The surface covered by this binder consisted of an exposed β-strand rich in tyrosine, with a patch of aliphatic side chains on one side and a charged loop on the other. It belonged to the target, subunit H of an archaeal DNA-directed RNA polymerase.

Target sequence: MVSGVALTKAESFSHEFVPRHEILPKKEKEALLATLNVSLQLIPRIHKTDPAIATLGAEIGDIIKITRHDAKADTIEYTYYRAVVK

Starting minibinder, 67 residues: GKSVEIEKKYVKYEDGETFLQVIIRLIKGPGEEIPNLFVFPKPKSEKLLEEYLKVIDRLAKEILENN

The binder's third strand lay along the target strand, with a backbone hydrogen bond joining binder V39 to target T79. Binder I23, P35 and L37 covered the aliphatic patch around target L36, while F38 and F40 met target I76, Y78 and Y80. The binder's helix also rested on I76 and Y78 and reached D70 in the target's charged loop. All structures, and all effects of mutations on binding, were computed rather than measured.

## Trial 1: E32S

The mutation E32S, in the binder's third strand, left predicted binding unchanged. Neither glutamate nor serine kept a steady contact with the target, which probably explains the indifference, although binder P35 gained a contact with target L36. The starting design remained the current lead.

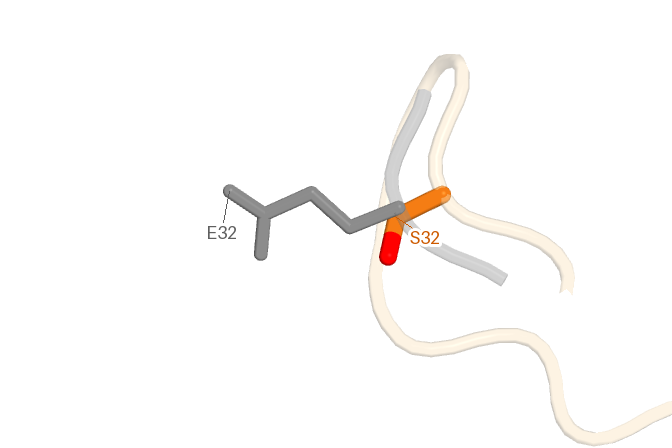
E32S has no target residue near enough to draw; close-ups show the old side chain in gray, the new one in orange and target residues in blue. In every panel, a dashed line is a polar contact in that particular model; the discussion ignores those that don't recur across predictions.

## Trial 2: L59K

Placing L59K in the helix gave a poorer predicted binder, and the mutation was dropped. Leucine had rested against target Y78. Lysine kept that contact and added a hydrogen bond to the tyrosine, but brought its positive charge close to target R68, while binder R58 lost its packing against target K72. Charge repulsion may have outweighed the new bond.

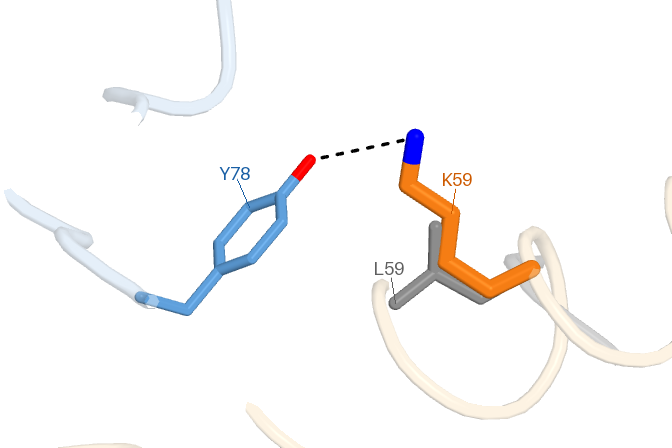
L59K is shown with target Y78.

## Trial 3: L59I

With L59I, the modelled interaction was about as strong as before, and the current lead stood. Isoleucine lay against target Y78 as leucine had. Elsewhere, binder P35 gained contact with target L36, and binder V39 lost contact with target Y81. Taken with the lysine result, this suggested that nonpolar character mattered more here than exact branching.

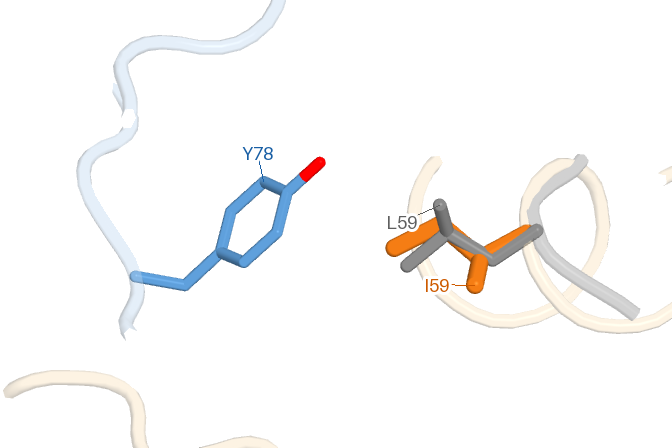
L59I is shown beside target Y78.

## Trial 4: F38M and Y52W

Combining F38M in the third strand with Y52W in the helix greatly reduced predicted binding, and neither was kept. In the current lead, F38 had met target Y78 and Y80, and Y52 had met target I76. The variant could not be placed reliably on the target. Removing one aromatic ring or enlarging the other could each have spoiled the fit.

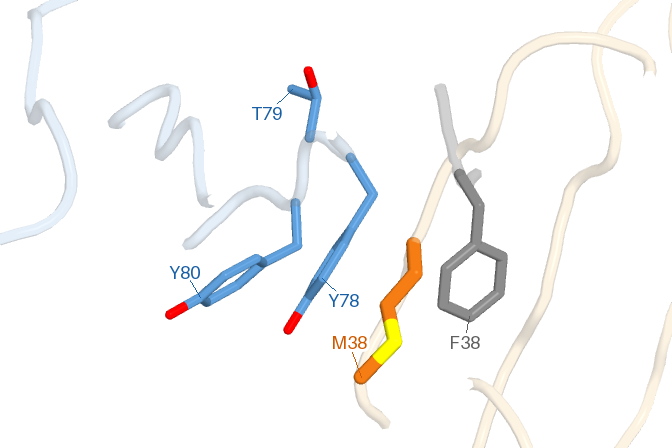
F38M is shown with target Y78, T79 and Y80.

## Trial 5: I23T, F40M and E51K

The modelled interaction weakened when I23T, F40M and E51K were introduced together, so the set was discarded. In the second strand, the smaller, polar threonine gave up isoleucine's contact with target L36. M40 retained target Y78 but no longer reached I76. In the helix, K51 settled against I76, which glutamate had only grazed. That gain apparently did not offset the nonpolar packing lost at the other sites.

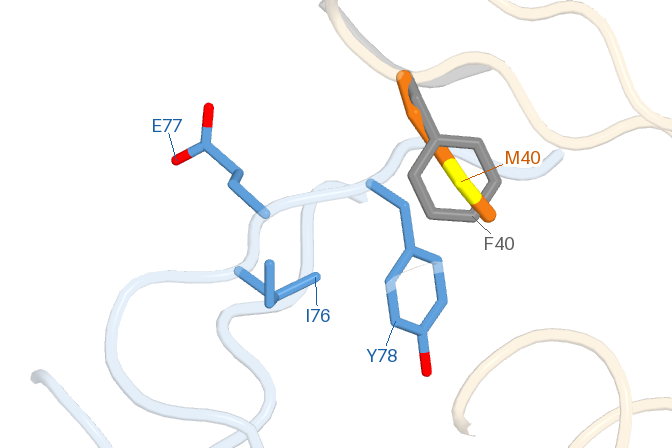
F40M appears alongside target I76, E77 and Y78.

## Trial 6: Q21E and E32S

Pairing Q21E in the second strand with E32S improved predicted binding, and this variant became the current lead. Binder residue 21 only brushed target T35 before and after, and residue 32 still had no lasting contact. Because E32S alone had been neutral, the gain probably came from Q21E or from the combination. The contacts did not reveal why.

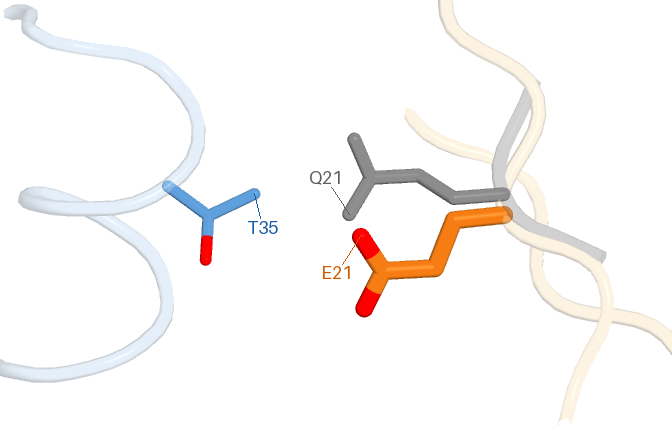
Q21E is shown with target T35.

## Trial 7: E14Q and F40M

E14Q and F40M together produced a poorer predicted binder and were not retained. Binder loop residue 14 lost a marginal contact with target K27, and methionine again kept target Y78 while losing I76. F40M was never tested alone, but the recurring loss suggested that the broad phenylalanine ring spanned these target side chains better than a flexible thioether did.

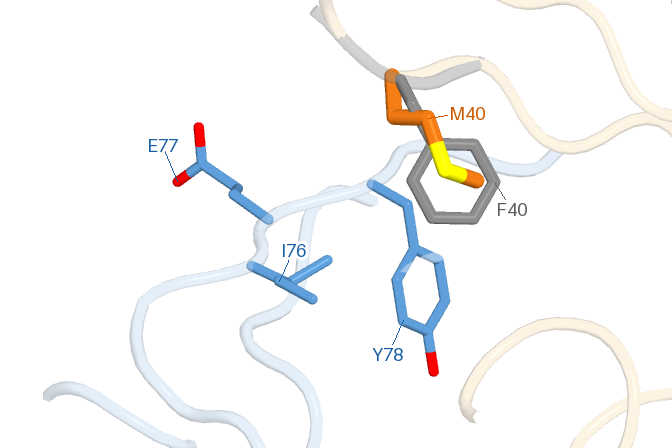
F40M is drawn with target I76, E77 and Y78.

## Trial 8: I23F and N36I

Predicted binding fell sharply with I23F and N36I, leaving the current lead in place. Phenylalanine preserved the contact with target L36. In the third strand, asparagine had skimmed target P44 and R82, whereas isoleucine pressed against P44. These contacts did not account for so large a loss, though the bulkier ring at binder position 23 may have fitted poorly.

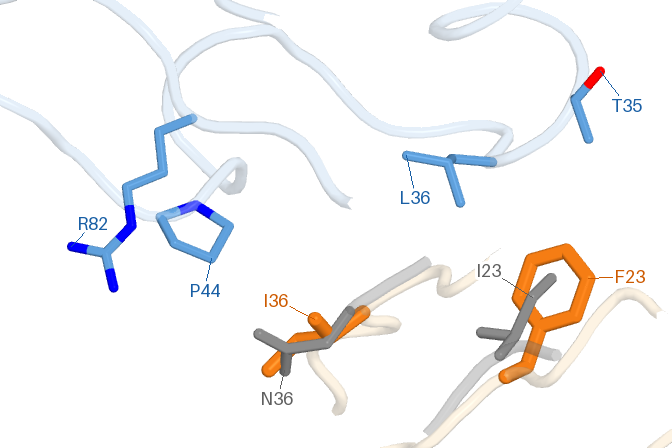
I23F and N36I are shown with target T35, L36, P44 and R82.

## Trial 9: F40I and V55S

The variant carrying F40I and V55S was a much poorer predicted binder and was set aside. Both original residues had touched target I76 and Y78, with V55 also meeting target D70. No dependable bound arrangement emerged for the variant. Shrinking both side chains, and making one polar, plausibly removed too much nonpolar cover from the same patch.

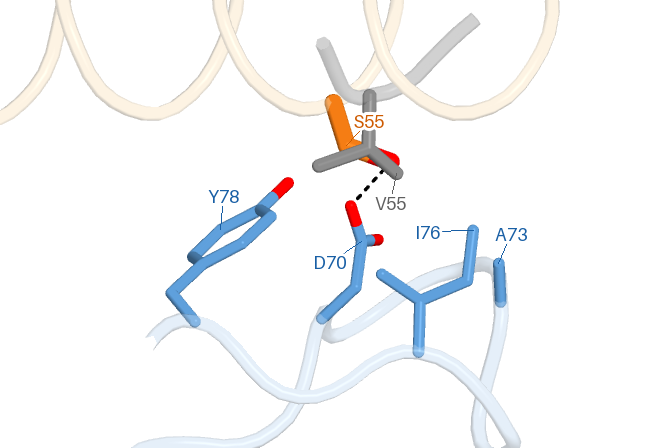
V55S is shown among target D70, A73, I76 and Y78.

## Trial 10: I23F, V55K and R58Y

Together, I23F, V55K and R58Y were expected to reduce affinity greatly, and none was carried forward. F23 touched target T35 as well as L36, but the helix lost much of its hold. K55 kept only target Y78, and binder L48 parted from target I76. Tyrosine replaced neither the salt bridge from R58 to target D70 nor its packing against target K72. These helix losses offered a likely explanation, although I23F had also appeared in an earlier steep decline.

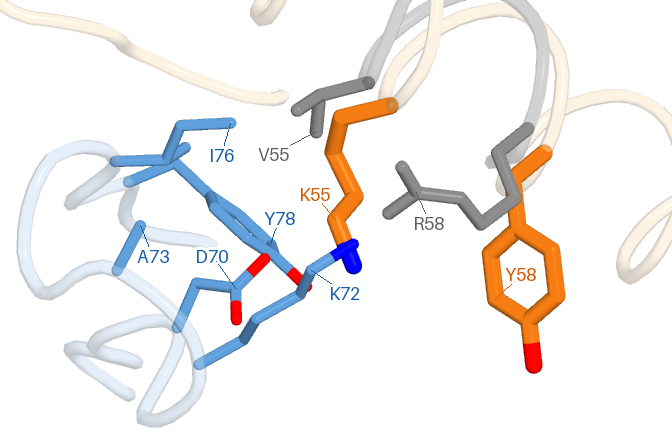
V55K and R58Y are shown with target D70, K72, A73, I76 and Y78.

## Trial 11: E14Q, P35W and F38W

The modelled interaction became far weaker with E14Q, P35W and F38W, so the current lead was retained. P35 had nestled against target L36 and V38, F38 had lain against target Y78 and Y80, and E14 had scarcely reached target K27. The variant's position on the target was too uncertain to assign contacts. Tryptophan may have been too large for one or both strand sites.

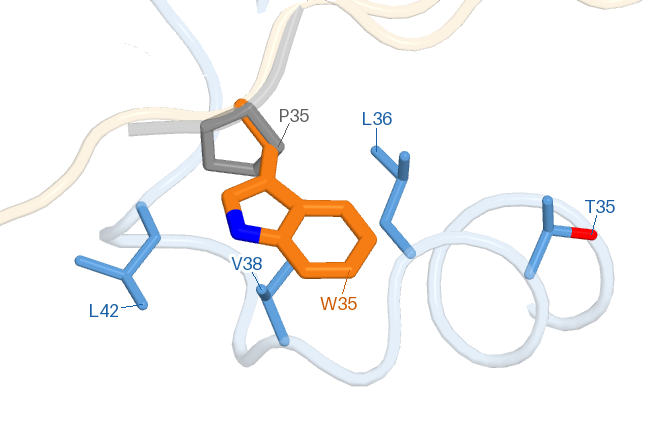
P35W is shown with target T35, L36, V38 and L42, with the variant laid onto the earlier design's pose.

## Trial 12: K12E, N36Y and L37V

K12E, N36Y and L37V lowered predicted binding substantially and were discarded. Residue 12, in the binder's first strand, stayed out of contact. Y36 leaned on target P44, and binder P35 exchanged target V38 for L42. The shorter V37 kept target L36 and Y81 but lost L32. Leucine's reach into this patch may have mattered, though its effect could not be separated from those of the other mutations.

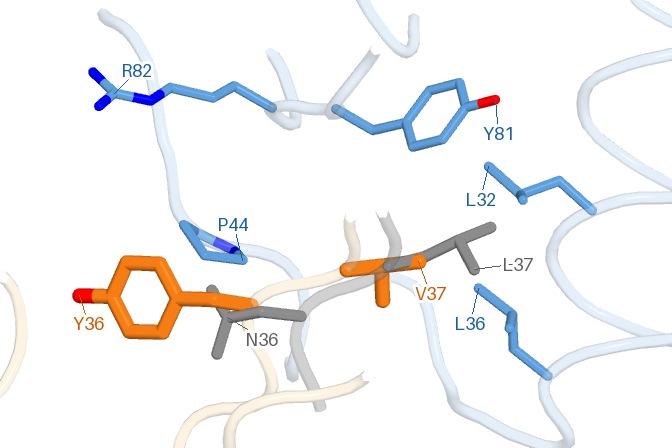
L37V and N36Y are shown with target L32, L36, P44, Y81 and R82.

## Trial 13: E14D and F38H

Predicted binding held steady with E14D and F38H, and the current lead was not replaced. Aspartate lost the faint contact with target K27, while histidine preserved phenylalanine's packing against target Y78 and Y80. A flat ring of similar size thus seemed sufficient at binder position 38, even when more polar.

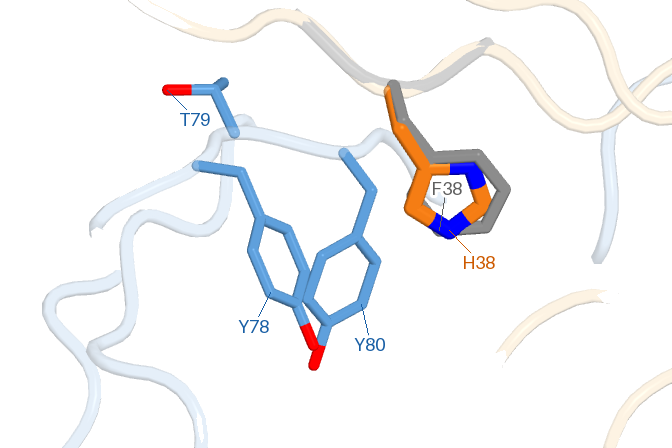
F38H is shown beside target Y78, T79 and Y80.

## Trial 14: F38Q and F40W

Replacing both third-strand phenylalanines, through F38Q and F40W, gave a far poorer predicted binder that was not kept. The original rings had together covered target I76, Y78 and Y80, and the variant yielded no trustworthy model of the complex. Loss of the ring at binder position 38, excess bulk at 40, or both could have been responsible.

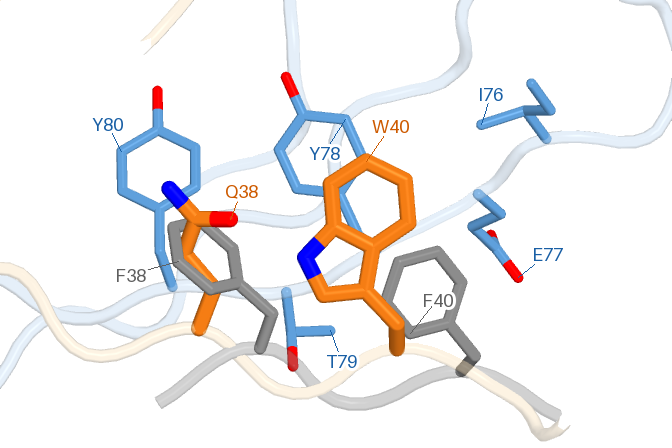
F40W and F38Q are shown with target I76, E77, Y78, T79 and Y80.

## Trial 15: K8I, P30E and P35V

The modelled interaction grew stronger with K8I, P30E and P35V, and all three entered the current lead. Binder residues 8, in the first strand, and 30, in a loop, had no stable target contact in either form. V35 kept proline's contacts with target L36 and V38 and added a backbone hydrogen bond to target L42. Nearby, binder E33 now lay against L42, and I34 and N36 against target P44.

Proline lacks the amide hydrogen that a backbone needs to donate a hydrogen bond, whereas valine has one and favors extended strands. P35V was therefore a plausible source of the gain, although it was not tested alone.

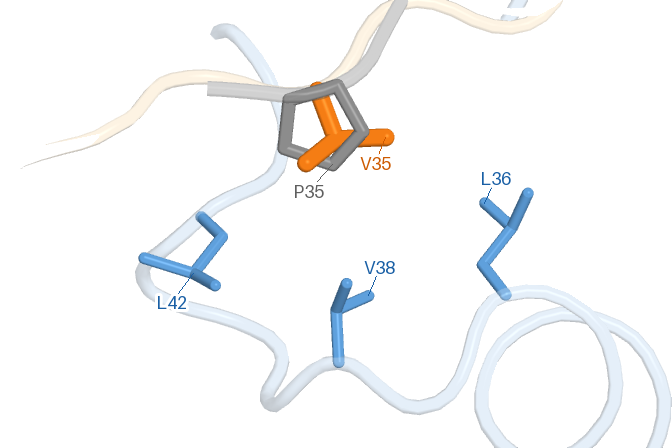
P35V is shown with target L36, V38 and L42.

## Trial 16: K28L

The single mutation K28L, in the second strand, was expected to enhance affinity and joined the current lead. Neither lysine nor leucine engaged the target steadily, and the only contact change was that binder V35 lost target L36. The contacts thus left the gain unexplained. An effect on the binder's own fold was one possibility.

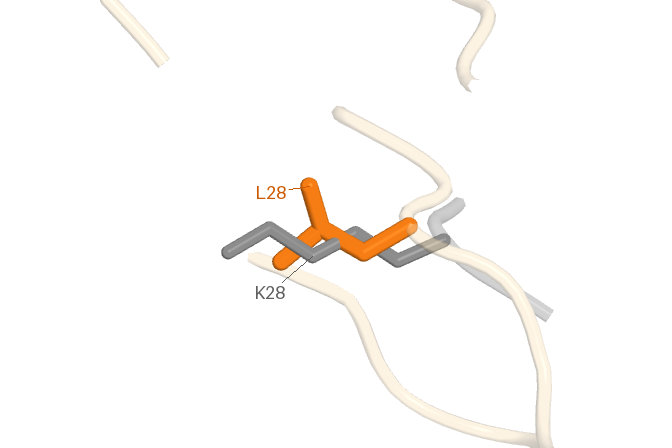
K28L is shown with no target residue close enough to be drawn.

## Trial 17: V35L and R58S

V35L with R58S greatly reduced predicted binding, and the pair was dropped. L35 retained the contact with target V38 and the backbone bond to L42, and it also packed against L42, which binder E33 ceased to touch. The short serine lost arginine's salt bridge to target D70 and its contact with K72. Release of the charged loop seemed the likelier cause, but a cost from V35L could not be excluded.

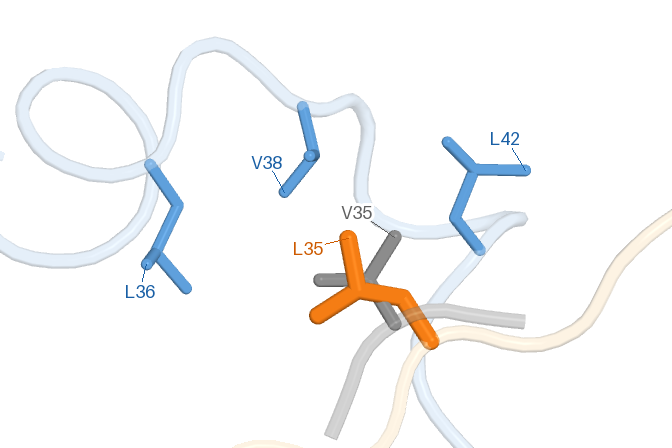
V35L is shown beside target L36, V38 and L42.

## Trial 18: I34L, V55E and R58Y

The combination of I34L, V55E and R58Y weakened the modelled interaction and was not adopted. Binder residue 34 shifted from target P44 to L42, and binder N36 gained a hydrogen bond to target R82. E55 touched target I76 and Y78 and hydrogen-bonded to the latter, but lost valine's contact with D70. Y58 again left target D70 and K72 unengaged, and binder L48 lost target I76. The added hydrogen bonds apparently could not make up for the lost salt bridge and altered packing.

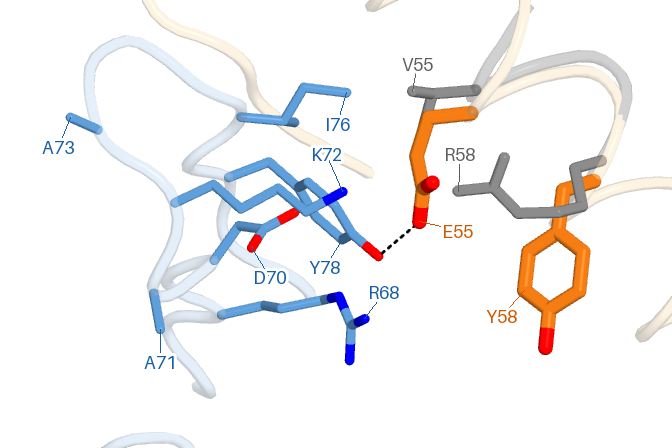
V55E and R58Y are shown with target R68, D70, A71, K72, A73, I76 and Y78.

## The resulting design

The best design was that of trial 16, carrying K8I, Q21E, K28L, P30E, E32S and P35V. It was a far better predicted binder than the starting design, and its interface was modelled with confidence.

Final sequence: GKSVEIEIKYVKYEDGETFLEVIIRLILGEGSEIVNLFVFPKPKSEKLLEEYLKVIDRLAKEILENN

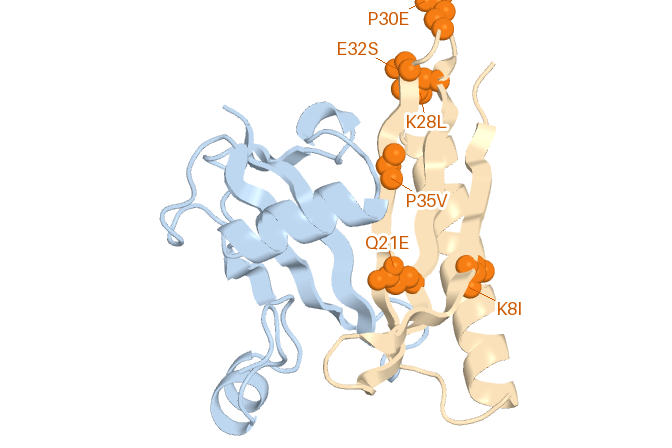
The whole final complex is shown with the target in pale blue, the binder in pale orange and side chains that differ from the start as orange spheres.

## What the target favored

The predictions favored a binder strand joined to the target through its backbone, from V39 to target T79 and from V35 to target L42. Valine at binder position 35 suited this arrangement. Beside it, the aliphatic I23 and L37 covered target L36, with L37 also reaching Y81. The target's I76, Y78 and Y80 were best matched by moderately sized rings, namely phenylalanine or histidine at binder position 38 and phenylalanine at 40.

On the binder's helix, the favored design kept L48 and Y52 against target I76, a compact nonpolar V55 against Y78, and R58 paired with target D70. Either leucine or isoleucine served at position 59. Glutamate at binder position 21 and leucine at 28 were also favored, for reasons the contacts did not show.

The predictions argued against a positive charge at binder position 59, near target R68. Less directly, because the mutations came in groups, they also argued against removing R58, making position 55 polar or charged, shortening L37, replacing I23 or F40, putting bulky hydrophobic residues at 36, or introducing tryptophan into the interface. New side-chain hydrogen bonds did not rescue predicted binding when they came with charge repulsion or the loss of an established salt bridge.